The target is 7,8-dihydroneopterin aldolase from Bacilli, with the sequence MDKIYLNQLAFYGYHGVLKEENELGQTFMVDLELLLDLKKAGVSDQVTDSIHYGEVYQKVKEIVEGKPVALIEALAEKIASELITQYDKLCACKVKVIKPNPPIAGHYQSVAVEIYREKTDYE

The starting design is a helical minibinder of 82 residues, with the sequence GRSVVELLEAIVAVHERALRENGPDQVIEVALEHHRRKLAEWRALGEDEAEQRRLRRIYLEKIPDPERYAERLAAAYRRQLQ

The predicted pose of the binder on its target:
């Protein structure tokens, strides 16, 4: 299946289970893979035959900058659900949400979750 | 204690220094843009004391110790960029 990639989308949010995360906020990053057939758009040269990735950016921005959630798993799920339900052409998506500098003890550069969702996951 | 504007100015200064000392960093740039926007919102309130008191209360519910917050951000960014 063909893909559109949106890499390293970055937004400031207050998600997390820790009081510091909810009070201070942090930058979150999102990587997306949008799975759809791109042949028609490639032949027609019409954005209406594809998915407008500027629109996708704004939808993800609204979710990540919106109401805080406790888990980045929930954040990833909200993003996947929004994209799958809003774009009829989208067959599946992969959503990776990254905390680049989480306030946790240890020697981590980042923490991330990655989920895969198909249109049938929301029927 | 410090006004919300003064605390946001300190927070912005921490992020600006991190970029000056260590070069471009998307994580820091996103945080800097966020805090600059908040600072502009608070400055736009001007001398409206009633509205300033209302928004100050809301802001301090999210960041009850902004000086400690600024210190922790500075420490975190120095570790990340070394």

The site on the target comprises strand residues A10, F11, Y12, T27 and M29, helical residues K19, E20, E23 and L24, and loop residues Q8, Y14, G25, P100 and N101. The binder meets it mainly through helices 2 and 4. All structures and binding outcomes here are computational estimates, and none has been measured. Each step edits the template, meaning the best binder so far.

The first step, V14T+K62R, changes V14 in helix 1, which has no steady target contact, and K62 in helix 3, which grazes target E23 and L24. After these edits, predicted affinity is about the same. R62 rests against target Y14, T14 stays clear of the target, and binder Q80 loses its hydrogen bond to target N101. The template is kept.

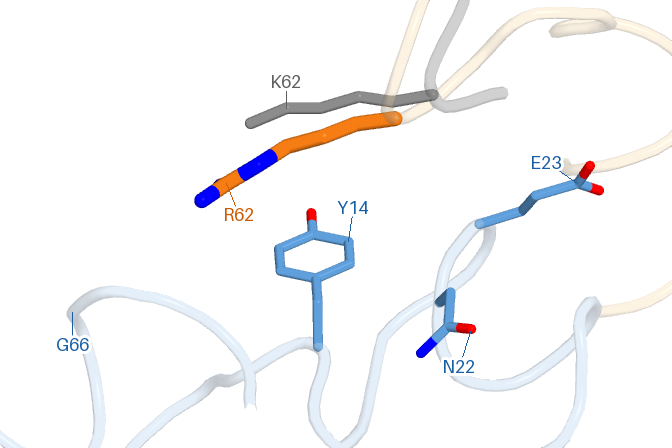
K62R is shown near target Y14, N22, E23 and G66, with the old side chain gray, the new one orange and target residues blue. Only one of the repeated predictions is pictured each time, with dashes for its possible hydrogen bonds; the text follows the consensus of the predictions, so the two can differ.

V30I enlarges a helix 2 valine that packs against target A10, F11, Y12 and T27. The modeled complex suggests that this loosens binding. No reliable pose emerges, but a snug fit with no room for another methylene would explain the loss.

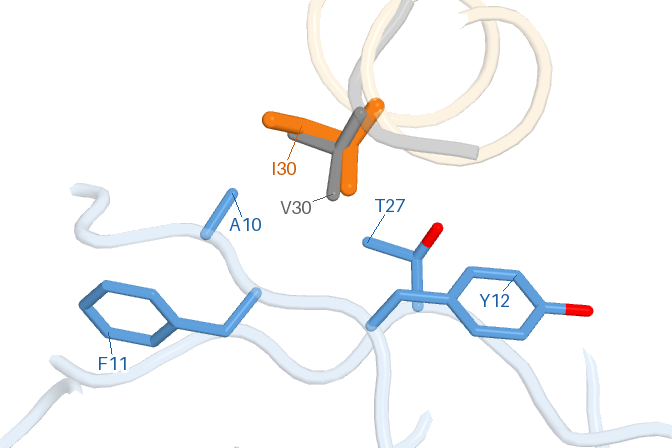
V30I is shown with target A10, F11, Y12 and T27.

V30L+H34M changes that valine together with H34, a helix turn away, which lies against target Y12 and hydrogen-bonds to Y14. Where these edits are made, predicted affinity slips. The pose is uncertain; leucine may crowd the strand, and methionine cannot reproduce histidine's hydrogen bonding.

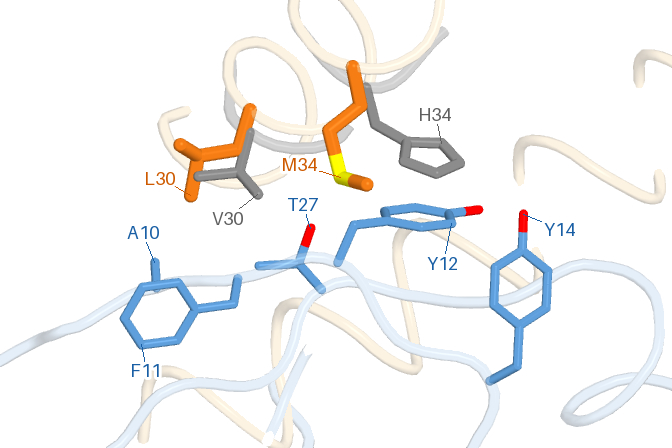
V30L+H34M, laid onto the template's pose, is shown with target A10, F11, Y12, Y14 and T27.

V30L+Y69V+Q80S combines the leucine with edits in helix 4, where Y69 hydrogen-bonds to target Y12 and the L24 backbone, and Q80 to N101. Introducing them is expected to lower binding. With no dependable pose, crowding at position 30 cannot be separated from the loss of polar groups.

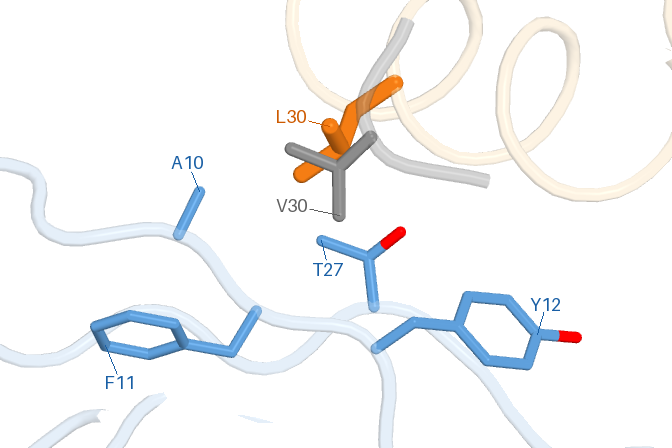
V30L is shown with target A10, F11, Y12 and T27.

H34F+I63P+Q80D replaces the hydrogen-bonding H34 and Q80, along with loop residue I63, which brushes target E23 and L24. Predicted binding goes down, and the binder cannot be placed with confidence. Phenylalanine lacks histidine's ring nitrogens, proline restricts the loop and aspartate adds charge; any could contribute.

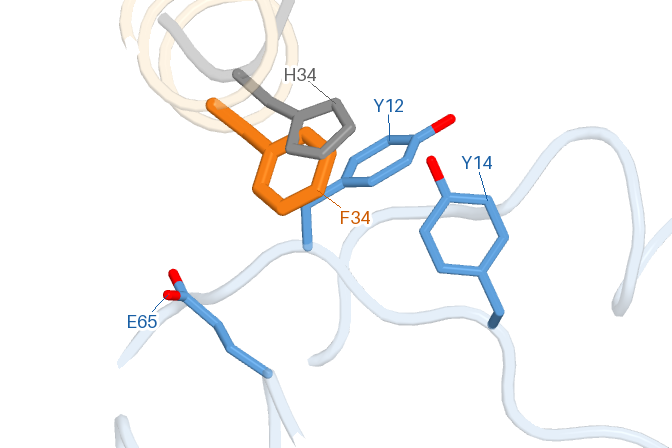
H34F is shown with target Y12, Y14 and E65.

V30I+H35Y+R72M alters the strand-facing valine, H35 against target Y12, and R72, which lies along target L24 and forms a salt bridge with E20. After these edits, computed affinity is lower and the pose unresolved. Methionine cannot form that bridge, although V30I is already unfavorable alone.

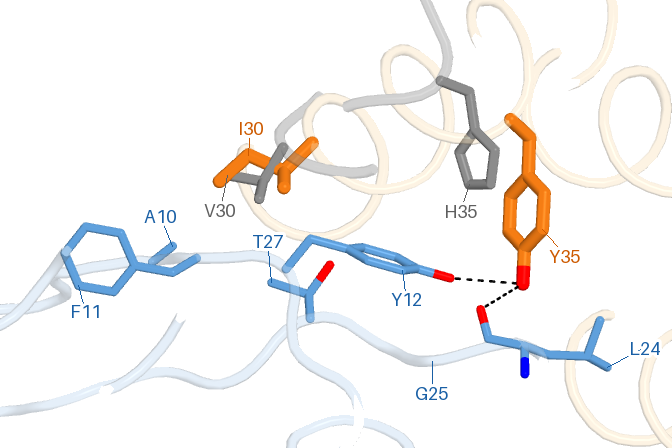
V30I+H35Y is shown with target A10, F11, Y12, L24, G25 and T27.

V30M puts a long, flexible side chain in place of the valine on target A10, F11, Y12 and T27. The model suggests looser binding and offers no trustworthy pose. Flexibility apparently does not make up for extra length.

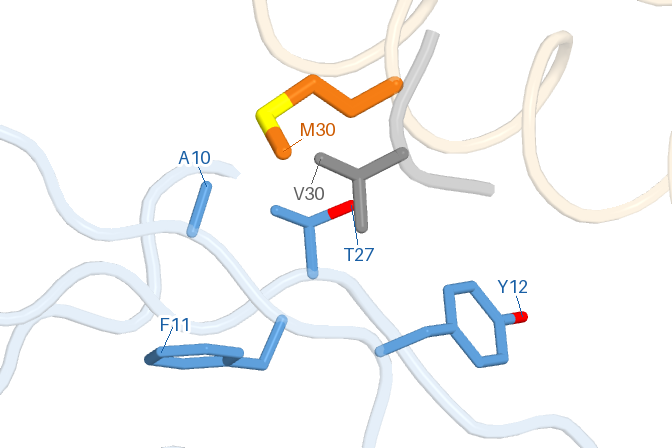
V30M is shown with target A10, F11, Y12 and T27.

K62N+I63T+Y69V changes the residues that skim target E23 and L24, and the tyrosine bonded to target Y12 and the L24 backbone. Where these edits are made, predicted affinity is roughly preserved. N62 and T63 graze target E23, and V69 still packs against L24. The hydrogen bonds of binder Y69 and Q80 vanish, so they seem dispensable here. The starting design remains the template.

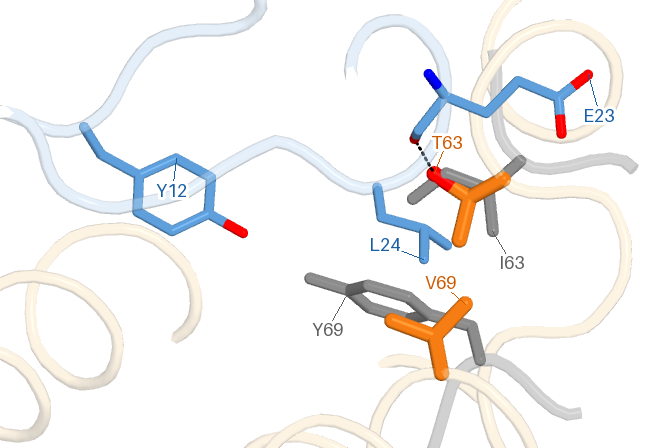
Y69V+I63T is shown with target Y12, E23 and L24.

L7F+E49D+A76S edits helix 1, a loop and helix 4, at positions with no steady target contact. Introducing these edits is predicted to raise binding greatly, and the variant becomes the template. The pose shifts: F7 packs against target L24, S76 lightly touches N101, and D49 stays clear. Binder V27 now reaches target M29, binder H35 hydrogen-bonds to target Y12, and binder Y69 meets target E20. Covering the nonpolar L24 with an aromatic ring plausibly helps, but no edit is tested alone.

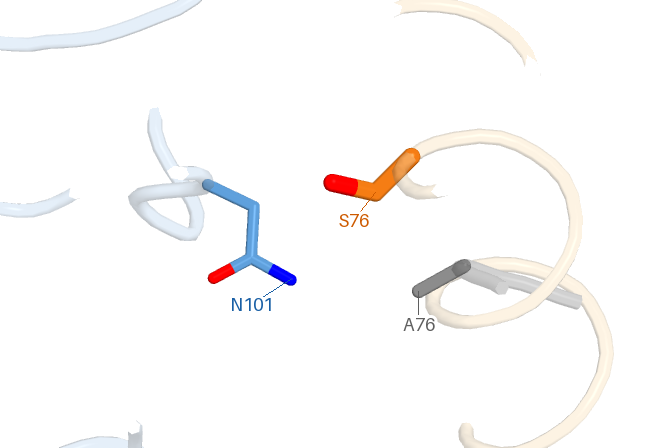
A76S is shown with target N101.

Q26W+V30Y places aromatics in helix 2, replacing the strand-facing valine and Q26, which hydrogen-bonds to the target Q8 backbone and rests on A10. Predicted binding goes down sharply, with no credible pose. The rings are probably too bulky for so close an approach to the strand.

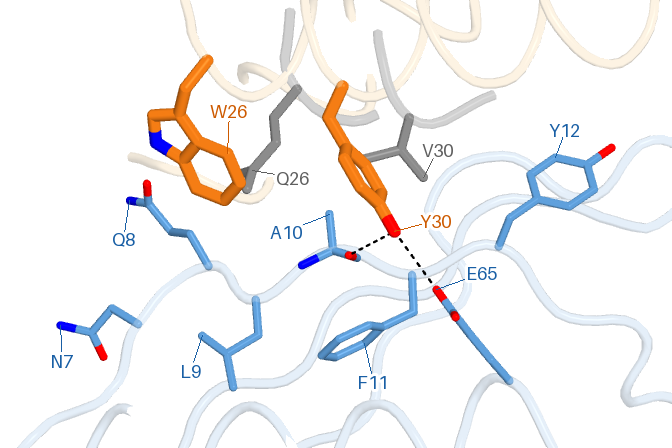
V30Y+Q26W is shown with target N7, Q8, L9, A10, F11, Y12 and E65.

Q26D exchanges that same glutamine for a shorter, acidic residue. After this edit, computed affinity is much lower. D26 only grazes target Q8 and A10, and new contacts of binder K62 and S76 with target K19 and N101, respectively, do not compensate. Glutamine's reach and its amide, which can donate a hydrogen bond, probably both matter.

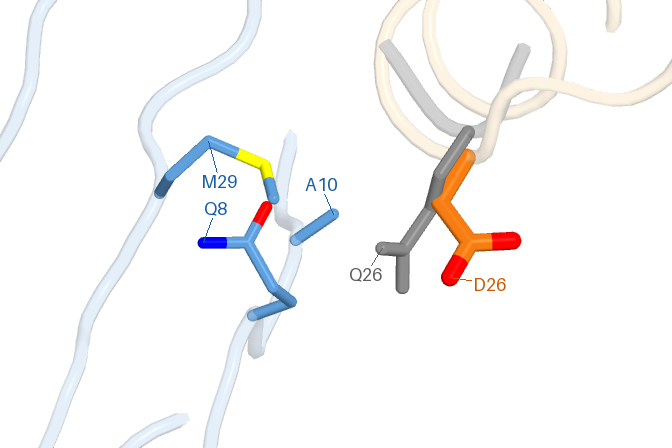
Q26D is shown with target Q8, A10 and M29.

V30W sets an indole ring where valine meets target A10, F11, Y12 and T27. Modeling suggests far looser binding and yields no reliable pose. As with the other enlargements here, lack of space is the likely cause.

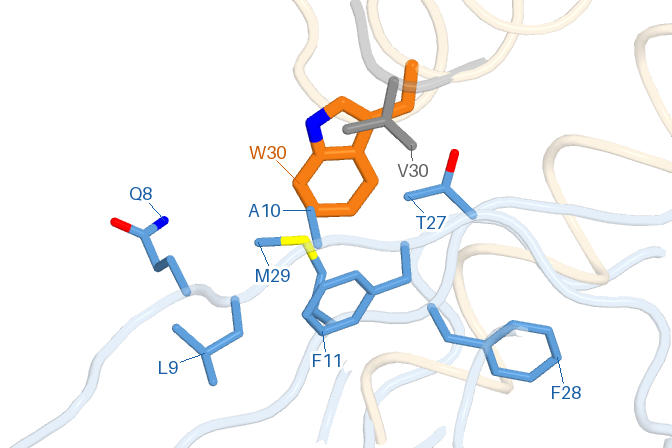
V30W, laid onto the template's pose, is shown with target Q8, L9, A10, F11, T27, F28 and M29.

S76E+Y77F changes helix 4 neighbors that lightly touch target N101. Where these edits are made, predicted affinity falls steeply and the pose becomes uncertain. Such faint contacts hardly explain the drop, though a larger, charged residue at 76 may fit poorly beside the target loop.

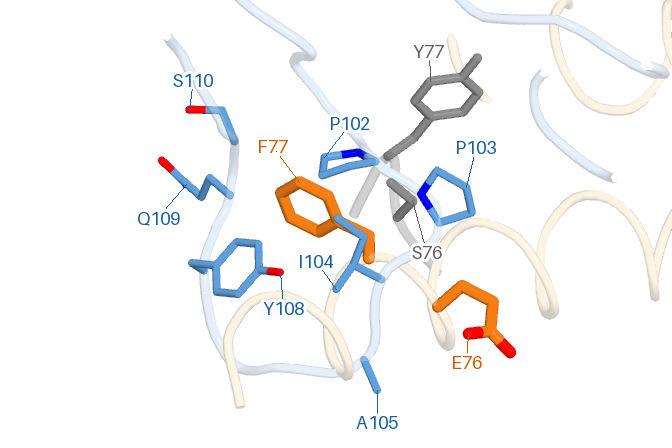
Y77F+S76E, laid onto the template's pose, is shown with target P102, P103, I104, A105, Y108, Q109 and S110.

R53I+Q80A replaces R53 in helix 3, which has no steady target contact, and Q80, now hydrogen-bonded to the target P100 backbone. Introducing the pair is expected to lower binding. Neither new residue engages the target, and the backbone hydrogen bond from binder R79 to target Q109 disappears. The end of helix 4 may lose its hold, though R53I could also contribute.

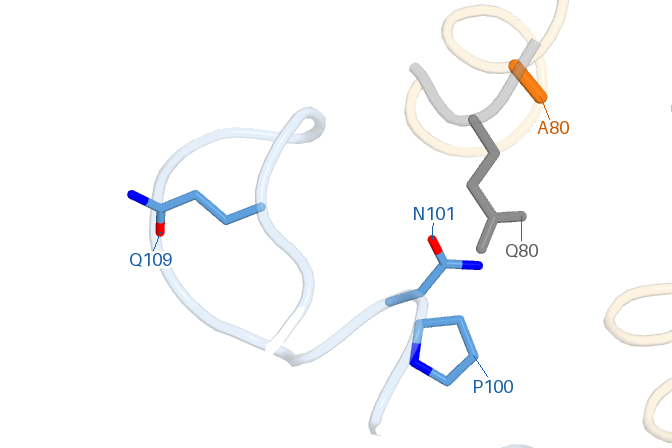
Q80A is shown with target P100, N101 and Q109.

H15E puts an acid at a helix 1 position with no steady target contact. Predicted binding goes up, and the edit is carried forward. E15 does not touch the target either, but binder P64 gains packing against target K19 while binder R72 leaves target P103. The effect appears indirect, and the contacts do not establish its cause.

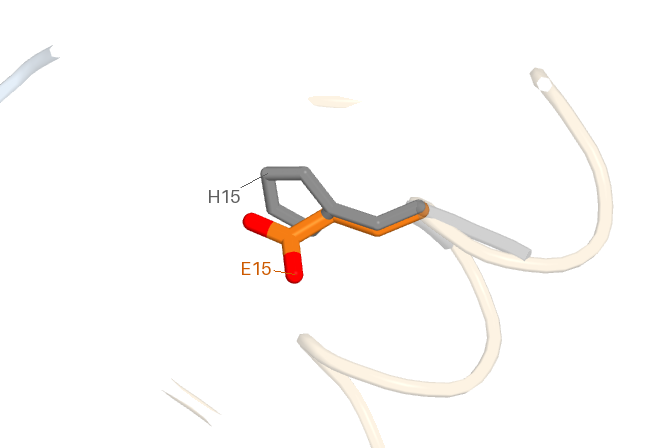
H15E is shown, with no target residue close enough to be drawn.

H34Y enlarges the histidine that now packs against target Y12 and Y14 and hydrogen-bonds to the latter. After this edit, predicted affinity is far lower. Y34 lies against target Y12 and E65, losing Y14, and the pose shifts. Binder R37 gains a salt bridge to target E65 but approaches the like-charged K61, and binder F7 and Q26 lose their contacts. Histidine's compact, polar ring seems to keep helix 2 in register.

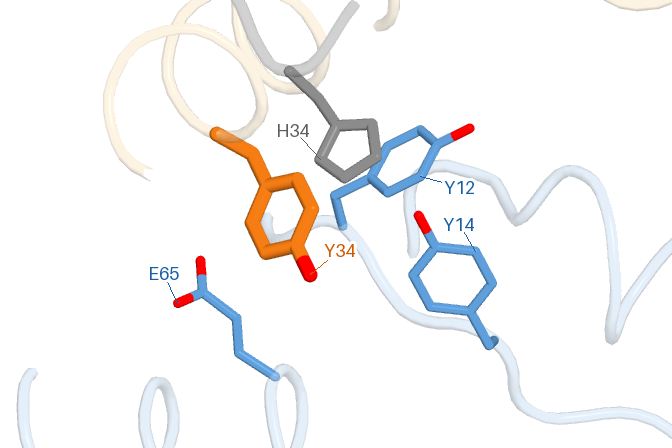
H34Y is shown with target Y12, Y14 and E65.

V27P+Y69F+Y77W changes V27, which packs against target T27, M29 and P100, Y69 on target E20 and L24, and Y77 near target N101. The model suggests much looser binding. P27 retains the backbone hydrogen bond to target T27 but loses P100, F69 keeps only L24, and W77 has no steady contact. Binder F7 and P64 also disengage. Packing thins on several sides, so no single edit can be blamed.

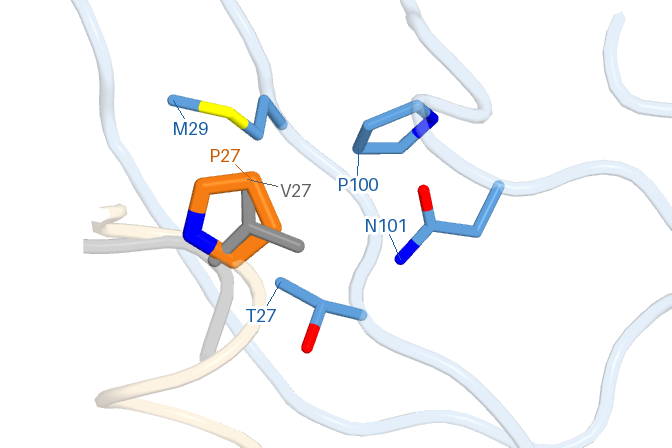
V27P is shown with target T27, M29, P100 and N101.

I63Q makes polar the loop isoleucine that now packs against target L24. Where this edit is made, computed affinity drops sharply. Q63 hydrogen-bonds to the target E23 backbone, binder P64 moves from target K19 and E20 to L24, and binder V27 leaves target M29. The new bond apparently cannot replace nonpolar packing. Threonine was tolerated in an earlier combination, but I63 then only brushed the target.

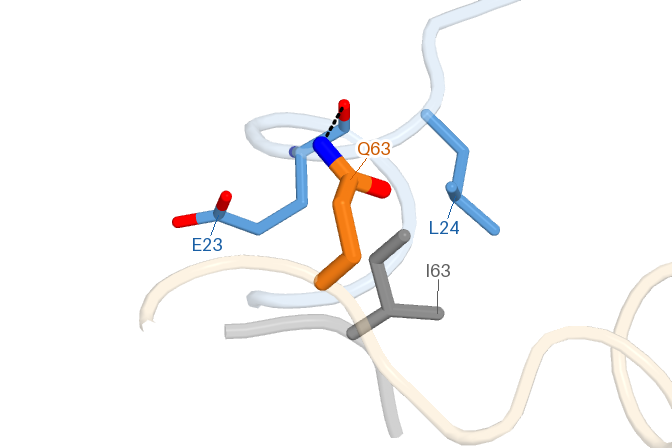
I63Q is shown with target E23 and L24.

S3T+Q80R changes S3, an N-terminal loop residue without steady target contact, and Q80, which by now only grazes target N101 and Q109. Introducing the pair is predicted to raise binding, and it becomes the template. T3 stays clear, R80 lightly touches target P100 and N101, and binder V27 loses target M29. These contacts do not account for the gain.

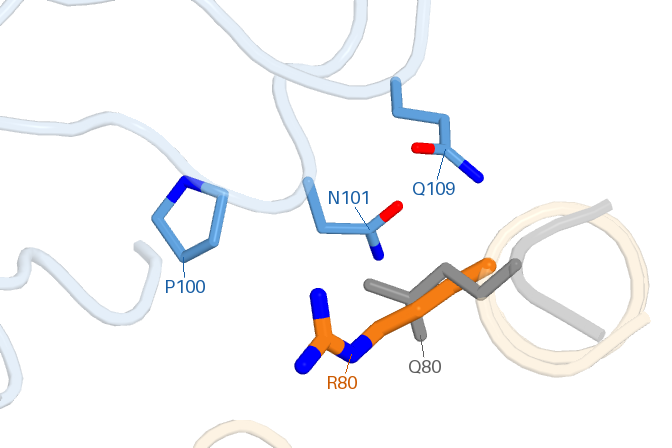
Q80R is shown with target P100, N101 and Q109.

This variant, S3T+L7F+H15E+E49D+A76S+Q80R, is the best overall, with a confidently modeled interface and far stronger predicted binding than the start. Its sequence is GRTVVEFLEAIVAVEERALRENGPDQVIEVALEHHRRKLAEWRALGEDDAEQRRLRRIYLEKIPDPERYAERLAASYRRRLQ

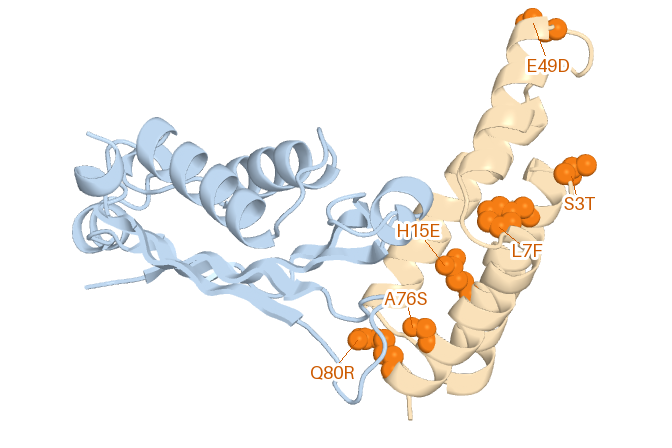
The final complex is shown with the target pale blue, the binder pale orange and side chains that differ from the start as orange spheres.

The predictions favor a binder whose helix 2 fits closely against the target's strands. They favor glutamine at 26 for the target Q8 backbone, valine at 30 for target A10, F11, Y12 and T27, and histidine at 34 for target Y12 and Y14. Binder V27 on target T27 and P100, and binder A31 and H35 on target Y12, complete this face, though none was varied alone. Target L24 appears to want nonpolar cover, supplied by binder F7, I63 and Y69, with binder P64 on target K19 and E20 nearby. At the edges, the best model pairs binder R72 with target E20 in a salt bridge and the small binder S76 with target N101 in a hydrogen bond. The predictions argue against anything larger than valine at 30, aspartate at 26, tyrosine at 34, and trading established packing at 63 for a polar contact.